Engineer: The target is 5-carboxymethyl-2-hydroxymuconate isomerase from Gammaproteobacteria: MPHFIMEYSANLEDDLDIPGLFEKLNETAIGTGVFPIGGIRTRAVRCDHFRIGEGDPDNTFVHLTAKVGSGREPEVLKAACDKIFETFTQCLQPTFDKRWMSIGFEMIELHPERNYRMNNIHKKLAEKK

The starting design is a 63-residue minibinder: SMQAKVDAALKNPDLRKIYEDYFGMTPVPGAYSHDEIYDLVAQARKRGLERELRDYIGDLFFN

A model of the two together, with the target as the first chain:
Amino acid sequence: MPHFIMEYSANLEDDLDIPGLFEKLNETAIGTGVFPIGGIRTRAVRCDHFRIGEGDPDNTFVHLTAKVGSGREPEVLKAACDKIFETFTQCLQPTFDKRWMSIGFEMIELHPERNYRMNNIHKKLAEKK
Amino acid sequence: SMQAKVDAALKNPDLRKIYEDYFGMTPVPGAYSHDEIYDLVAQARKRGLERELRDYIGDLFFN
Repeated sequence: MPHFIMEYSANLEDDLDIPGLFEKLNETAIGTGVFPIGGIRTRAVRCDHFRIGEGDPDNTFVHLTAKVGSGREPEVLKAACDKIFETFTQCLQPTFDKRWMSIGFEMIELHPERNYRMNNIHKKLAEKK
Repeated sequence: SMQAKVDAALKNPDLRKIYEDYFGMTPVPGAYSHDEIYDLVAQARKRGLERELRDYIGDLFFN
């Protein structure tokens, strides 16, 4: 299970290739070897109302939150975070070079018990093998 | 630890196959999450292997 939730300022709508970015993010997450493909759920949230830094309307942001199941060892999580952030910034670099842009990423471990799931995508993928 | 218990359980080739088939990945030491363990229990139960898994991880991880 990871949720990848990308919040972005609406003034980036024409700069971002969101489907392409999500393809590469999900490929990276799978490539870490610690996130099963059937649990990956990646999405974007456009922020129509924002104020960044001094309030210049040309300032932009993108923030990625990874919500993951708890219990993995810290060094495993750090290695995964490093790979995910590397892909994230590489994808955003062309926009970063031409805009005033804040890029952030955080991984949050969900509660070990208060984390509820009903997901048949794992089954679907296992049956296609 | 939870990580060590799951590693020990996945030395059983039948449990390992369930894990690999269901998650589509090879087990990685230190990389097990609580939600994956709960899913593994459910899959092992369907195949009559819940007892083998429970012998390593105990009832405290079953809902």

Where do they meet?

Analyst: The binder's third helix and the loop before it lie against target loop G69 to E73, flanked by target V34 to P36 and R117. Its second helix reaches target H122. All structures and changes in binding here are predictions, not measurements.

Engineer: The first round makes V28Y, Y32L and S33K in that binder loop. What happens?

Analyst: V28 grazes target G33, Y32 grazes target S70 to R72, and S33 rests against target G69 and R72. The variant ranks far worse, with no reliable pose. Lysine beside target R72 may bring crowding and repulsion, though no substitution is isolated.

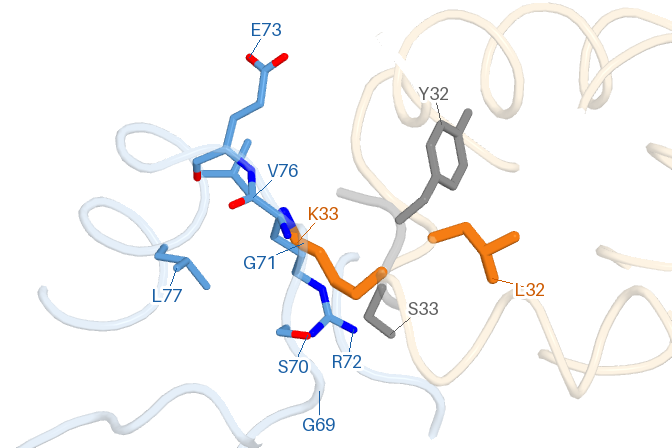
S33K and Y32L overlaid on the earlier pose near target G69 to E73, with old side chains gray, new ones orange and target residues blue. Here and below, any dashes link polar atoms that lie close in one sampled model; the text counts only contacts that most of the models share.

Engineer: What about Q3F, V28H and G30Q?

Analyst: Q3 hydrogen-bonds to the backbone of target G71, G30 pairs backbones with target E73, and V28 brushes target G33. This ranks worse, and its placement is uncertain. Phenylalanine cannot make glutamine's side-chain bond, and the loop may need glycine's flexibility.

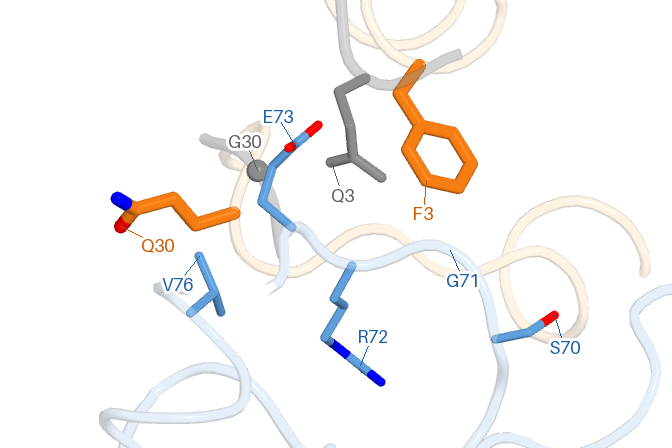
Q3F and G30Q near target G71 and E73.

Engineer: And P29V, E36Y and D39E?

Analyst: P29 skims target V76, while E36 and D39 form salt bridges with target R72 and R117 respectively. The ranking is about the same, so the start remains the incumbent. Y36 bonds to the backbone of target M1 and lies against target P36 and H122, perhaps offsetting the loss of both bridges.

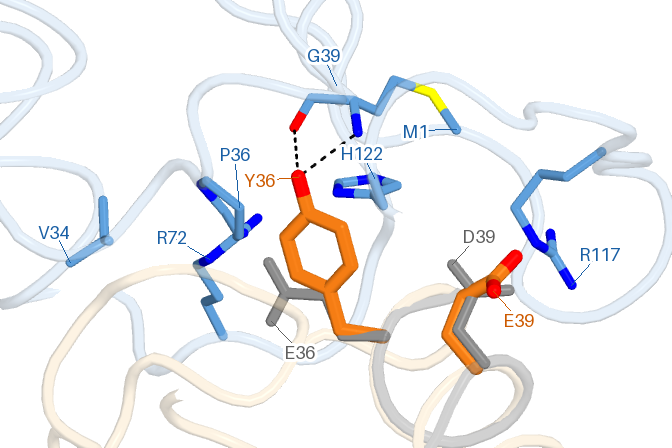
E36Y and D39E among target M1, P36, R72, R117 and H122.

Engineer: How do F23Y and D35I fare?

Analyst: F23 touches target P36, and D35 touches target M1 and R117. The pair ranks far worse, without a dependable pose. A branched hydrocarbon may suit the arginine poorly, or the added hydroxyl may not fit.

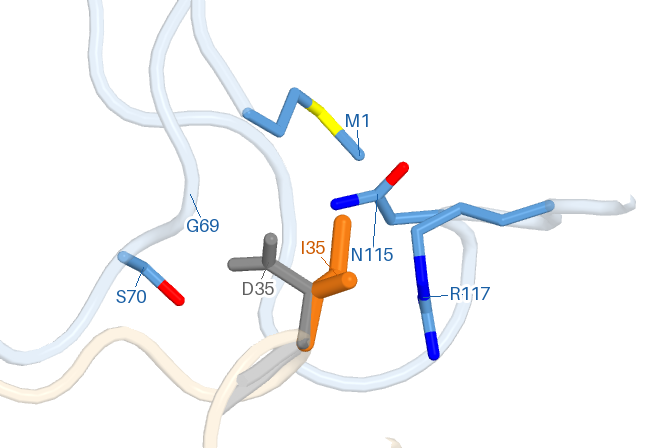
D35I overlaid on the earlier pose near target M1 and R117.

Engineer: What comes of P29M, A31M and E36W?

Analyst: P29 lightly meets target V76, A31 sits against target V34, and both A31's backbone and E36 engage target R72. The modelled interaction gets much weaker, leaving no trustworthy contacts. All three side chains grow, so crowding is plausible.

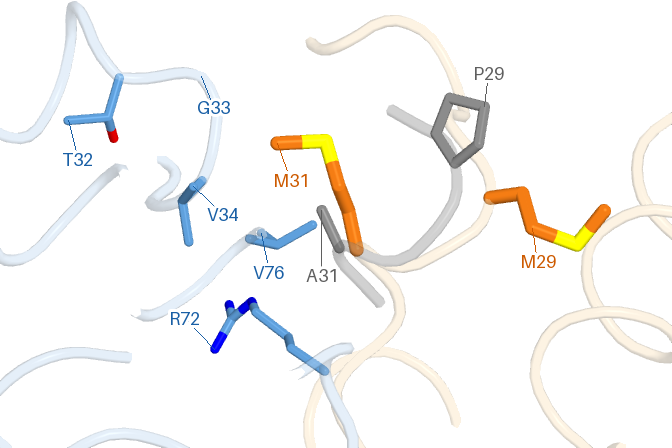
A31M and P29M near target V34, R72 and V76.

Engineer: Suppose E36Y comes with H34N?

Analyst: H34 hydrogen-bonds with target S70 and leans on target P112; E36 bridges to target R72. This ranks better and becomes the incumbent. N34 keeps the backbone pairing and a side-chain bond with target S70, and Y36 again reaches target M1, P36 and H122. Binder S33 and D35 gain hydrogen bonds to target R72 and R117 respectively. Compact asparagine, or retaining binder P29 and D39, may explain the difference from round three.

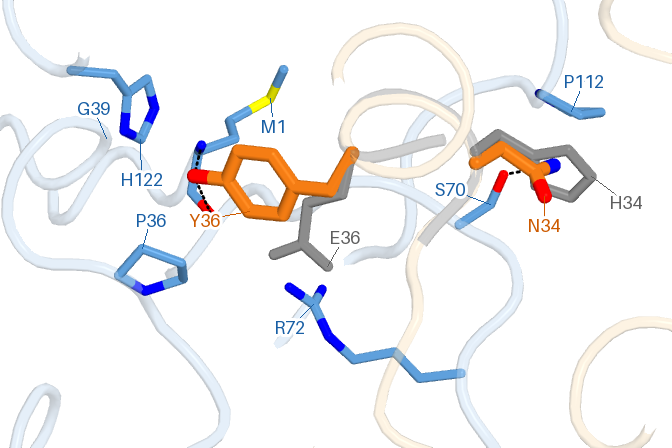
E36Y and H34N with target M1, P36, S70 and H122.

Engineer: From there, what do D21H and F23I do?

Analyst: D21 forms a salt bridge with target K129, and F23 contacts target P36 and H122. The modelled interaction gets weaker. H21 touches target A126 and K129 without the bridge, and I23 misses target H122. Losing either the charge or the ring could be responsible.

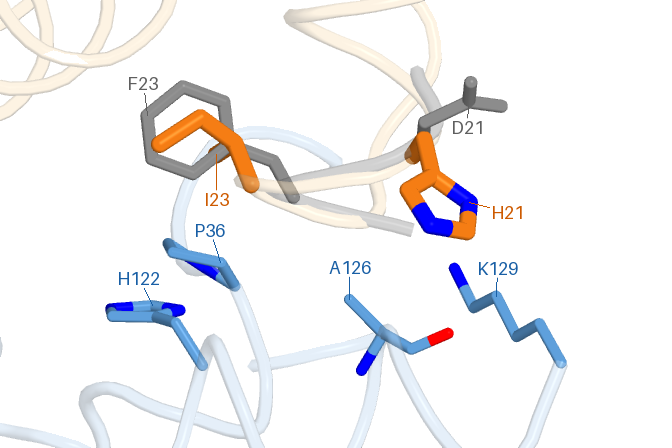
F23I and D21H near target P36, H122 and K129.

Engineer: And G24H, Q43E and K46E?

Analyst: None of the old residues contacts the target consistently. The ranking hardly moves, and the incumbent stays. H24 bonds to the backbones of target L125 and A126, and both glutamates pair with target K123. Such peripheral bonds may only just repay the cost of displacing water.

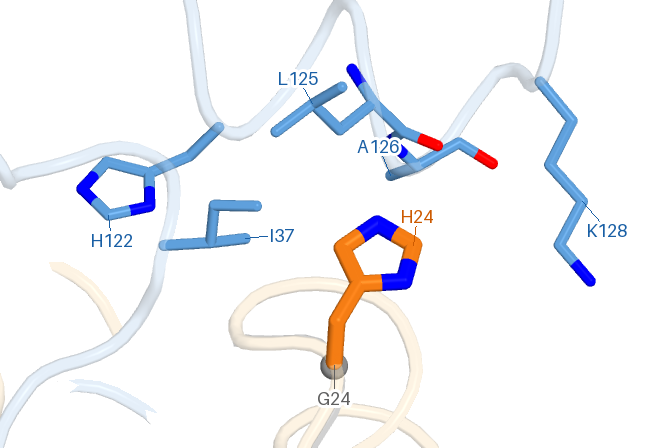
G24H beside target L125 and A126.

Engineer: What follows from Q3H and Y36N?

Analyst: Q3 meets target G71 and E73, while Y36 spans target M1, P36 and H122. The design ranks worse. H3 preserves its contacts, but N36 trades the tyrosine's for a hydrogen bond to target R72, making the missing ring the likelier cause.

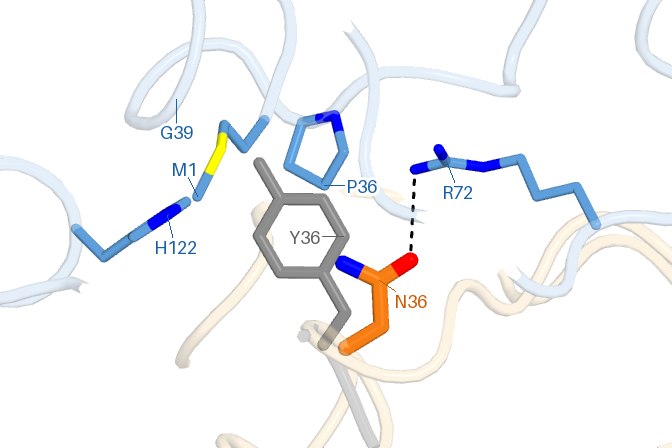
Y36N among target M1, P36, R72 and H122.

Engineer: How about M25Q, Y38R and Q43E?

Analyst: M25 lies against target G33, F35 and P36, Y38 grazes target R117, and Q43 has no regular partner. The modelled interaction gets stronger, and all three carry forward. Q25 bonds to the backbone of target G33, and R38 to that of target P112, while E43 stays unengaged. Supplying donors to exposed backbone carbonyls probably helps.

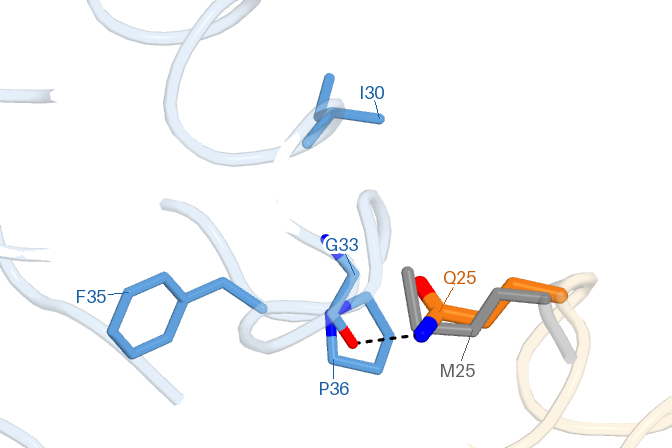
M25Q beside target G33, F35 and P36.

Engineer: What do Y32T and L60R bring?

Analyst: Y32 only brushes target G71 and R72, and L60 makes no lasting contact. This ranks better, so both join the incumbent. T32 skims target R72, R60 skims target P112 and E113, and binder Q3 settles against target G71. These faint contacts do not explain the gain, though attraction between arginine and glutamate might contribute.

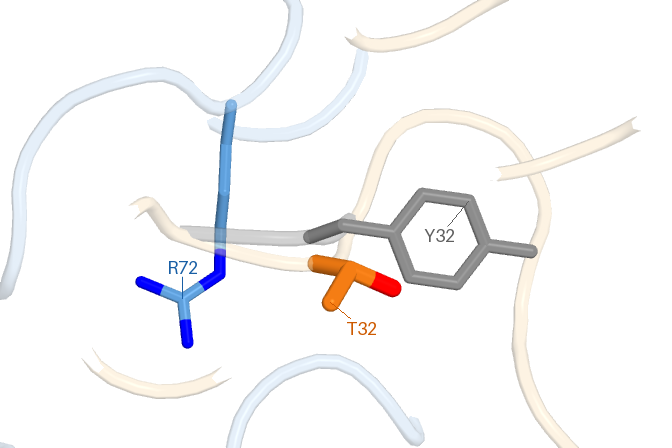
Y32T beside target R72.

Engineer: Then Q3M, Y22W and R38Y?

Analyst: Q3 bonds to target G71, Y22 rests on target H122, and R38 bonds to target P112 while forming a salt bridge with target E113. The result ranks far worse. M3 touches only target E73, and Y38 disengages. W22 adds target K123, but binder Y36 loses target H122. The lost polar bonds are a likely cost.

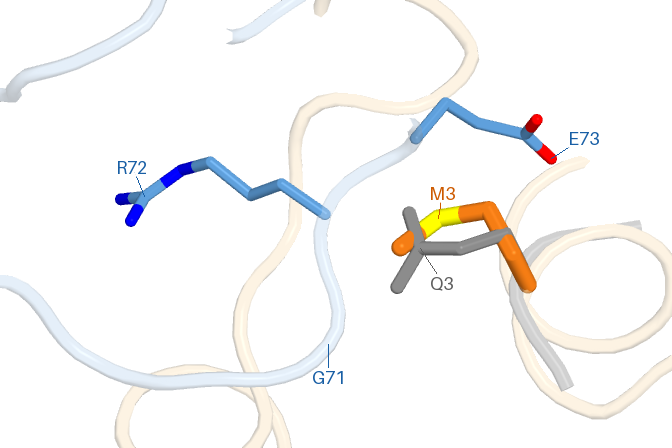
Q3M near target G71, R72 and E73.

Engineer: What happens with Q25M and S33P?

Analyst: Q25 bonds to the backbone of target G33, and S33 adjoins target G69 and R72. The modelled interaction gets much weaker. M25 touches target V34 to P36 without that bond. P33 keeps serine's neighbours, but binder N34 loses a bond to target S70, and binder Y36 leaves target H122. Methionine is tolerated in earlier designs, so proline may add to the damage by distorting the helix entrance.

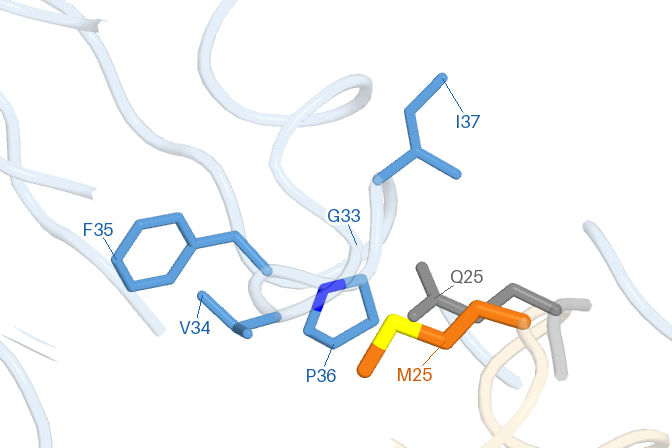
Q25M alongside target G33 to I37.

Engineer: And Q3Y with D35W?

Analyst: Q3 bonds to target G71, and D35 holds target R117 through a salt bridge and a backbone hydrogen bond. This round ranks far worse. Y3 touches target R72 and E73 without that glutamine bond, W35 shifts to target N115, and binder R38 loses its bond to target P112. Added bulk seems a poor replacement for matched polar groups.

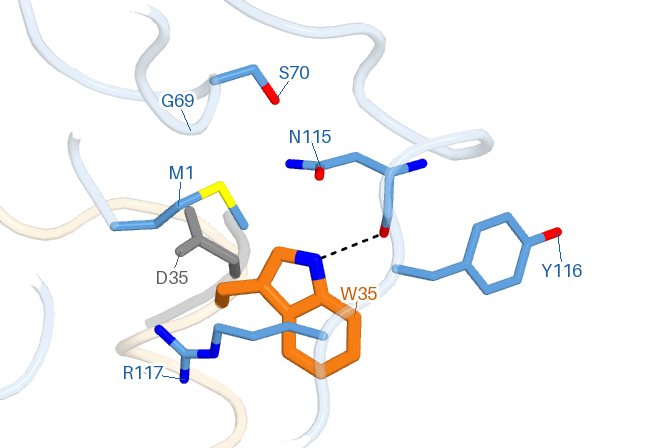
D35W near target N115 and R117.

Engineer: Where do A31E and N34D land?

Analyst: A31 contacts target V34 and R72, and N34 bonds with target S70. They rank far worse, with no credible pose. Glutamate may sit badly against the valine, and aspartate lacks asparagine's side-chain donor.

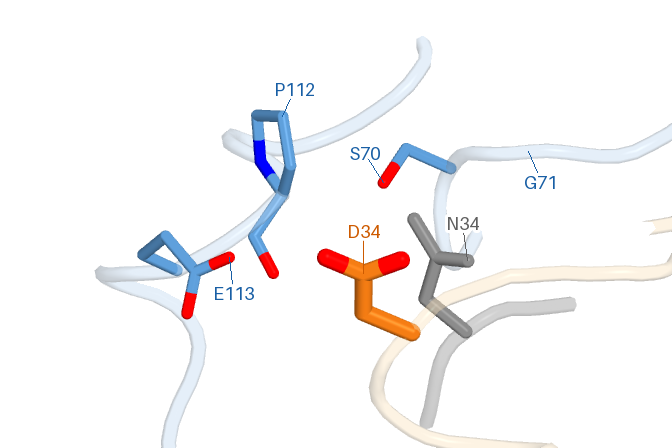
N34D overlaid on the earlier pose near target S70 and E113.

Engineer: What of E20D and D35S?

Analyst: E20 scarcely reaches target K129, whereas D35 pairs with target R117. The modelled interaction gets far weaker, and the placement is unresolved. Losing that charge pair would also fit the isoleucine and tryptophan results, although each involves another substitution.

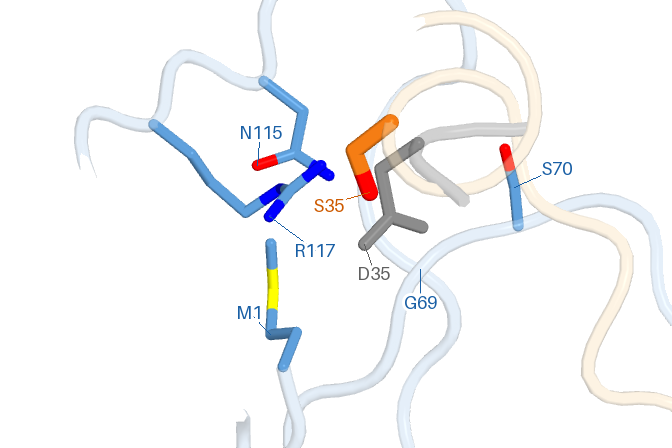
D35S overlaid on the earlier pose near target N115 and R117.

Engineer: And G24A with Q25N?

Analyst: G24 grazes target K129, and Q25 engages target G33 and P36. The variant ranks far worse and cannot be placed reliably. Asparagine may be too short to reach the target backbone. A strict need for glycine seems less likely, since histidine is tolerated there in round eight.

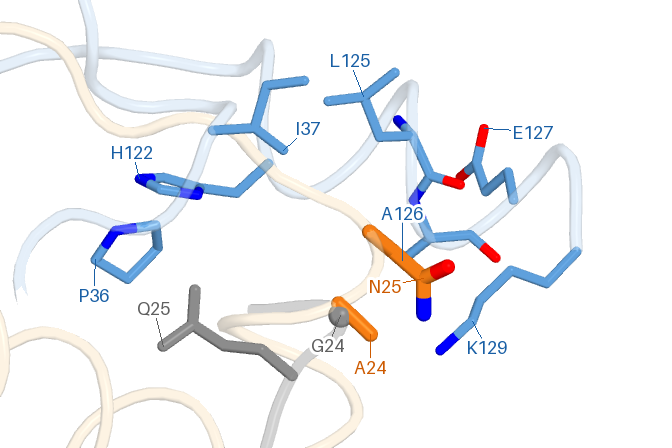
Q25N and G24A overlaid on the earlier pose near target P36, A126 and K129.

Engineer: Which design is best overall?

Analyst: The incumbent from round eleven, which ranks far better than the start and carries M25Q, Y32T, H34N, E36Y, Y38R, Q43E and L60R: SMQAKVDAALKNPDLRKIYEDYFGQTPVPGATSNDYIRDLVAEARKRGLERELRDYIGDRFFN

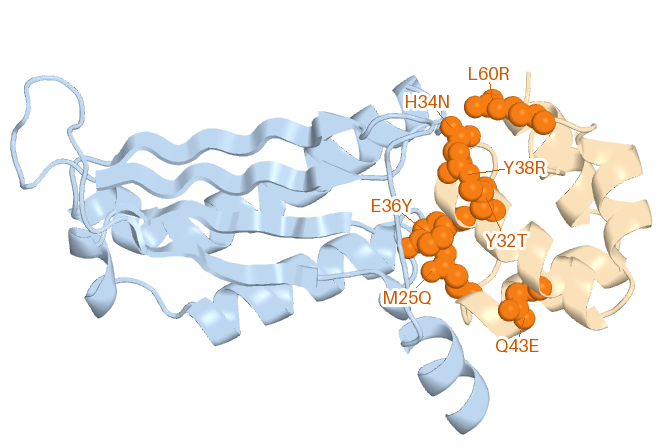
The final complex, with the target pale blue, the binder pale orange and side chains that differ from the start as orange spheres.

Engineer: So what does this target want from a binder?

Analyst: The predictions favor polar side chains matched to its loops: binder Q3 at target G71, Q25 at target G33, N34 at target S70, and R38 at target P112 and E113. They favor acids at binder positions 35 and 39 facing target R117, and aromatic rings at binder positions 22, 23 and 36 around target P36 and H122.

They disfavor bulk or charge in the binder loop from G30 to S33, removal of binder D35, and hydrophobic replacements for the hydrogen-bond donors. Extra salt bridges to target K123 bring no evident predicted gain. Because the substitutions come in groups, each single-position preference remains an inference.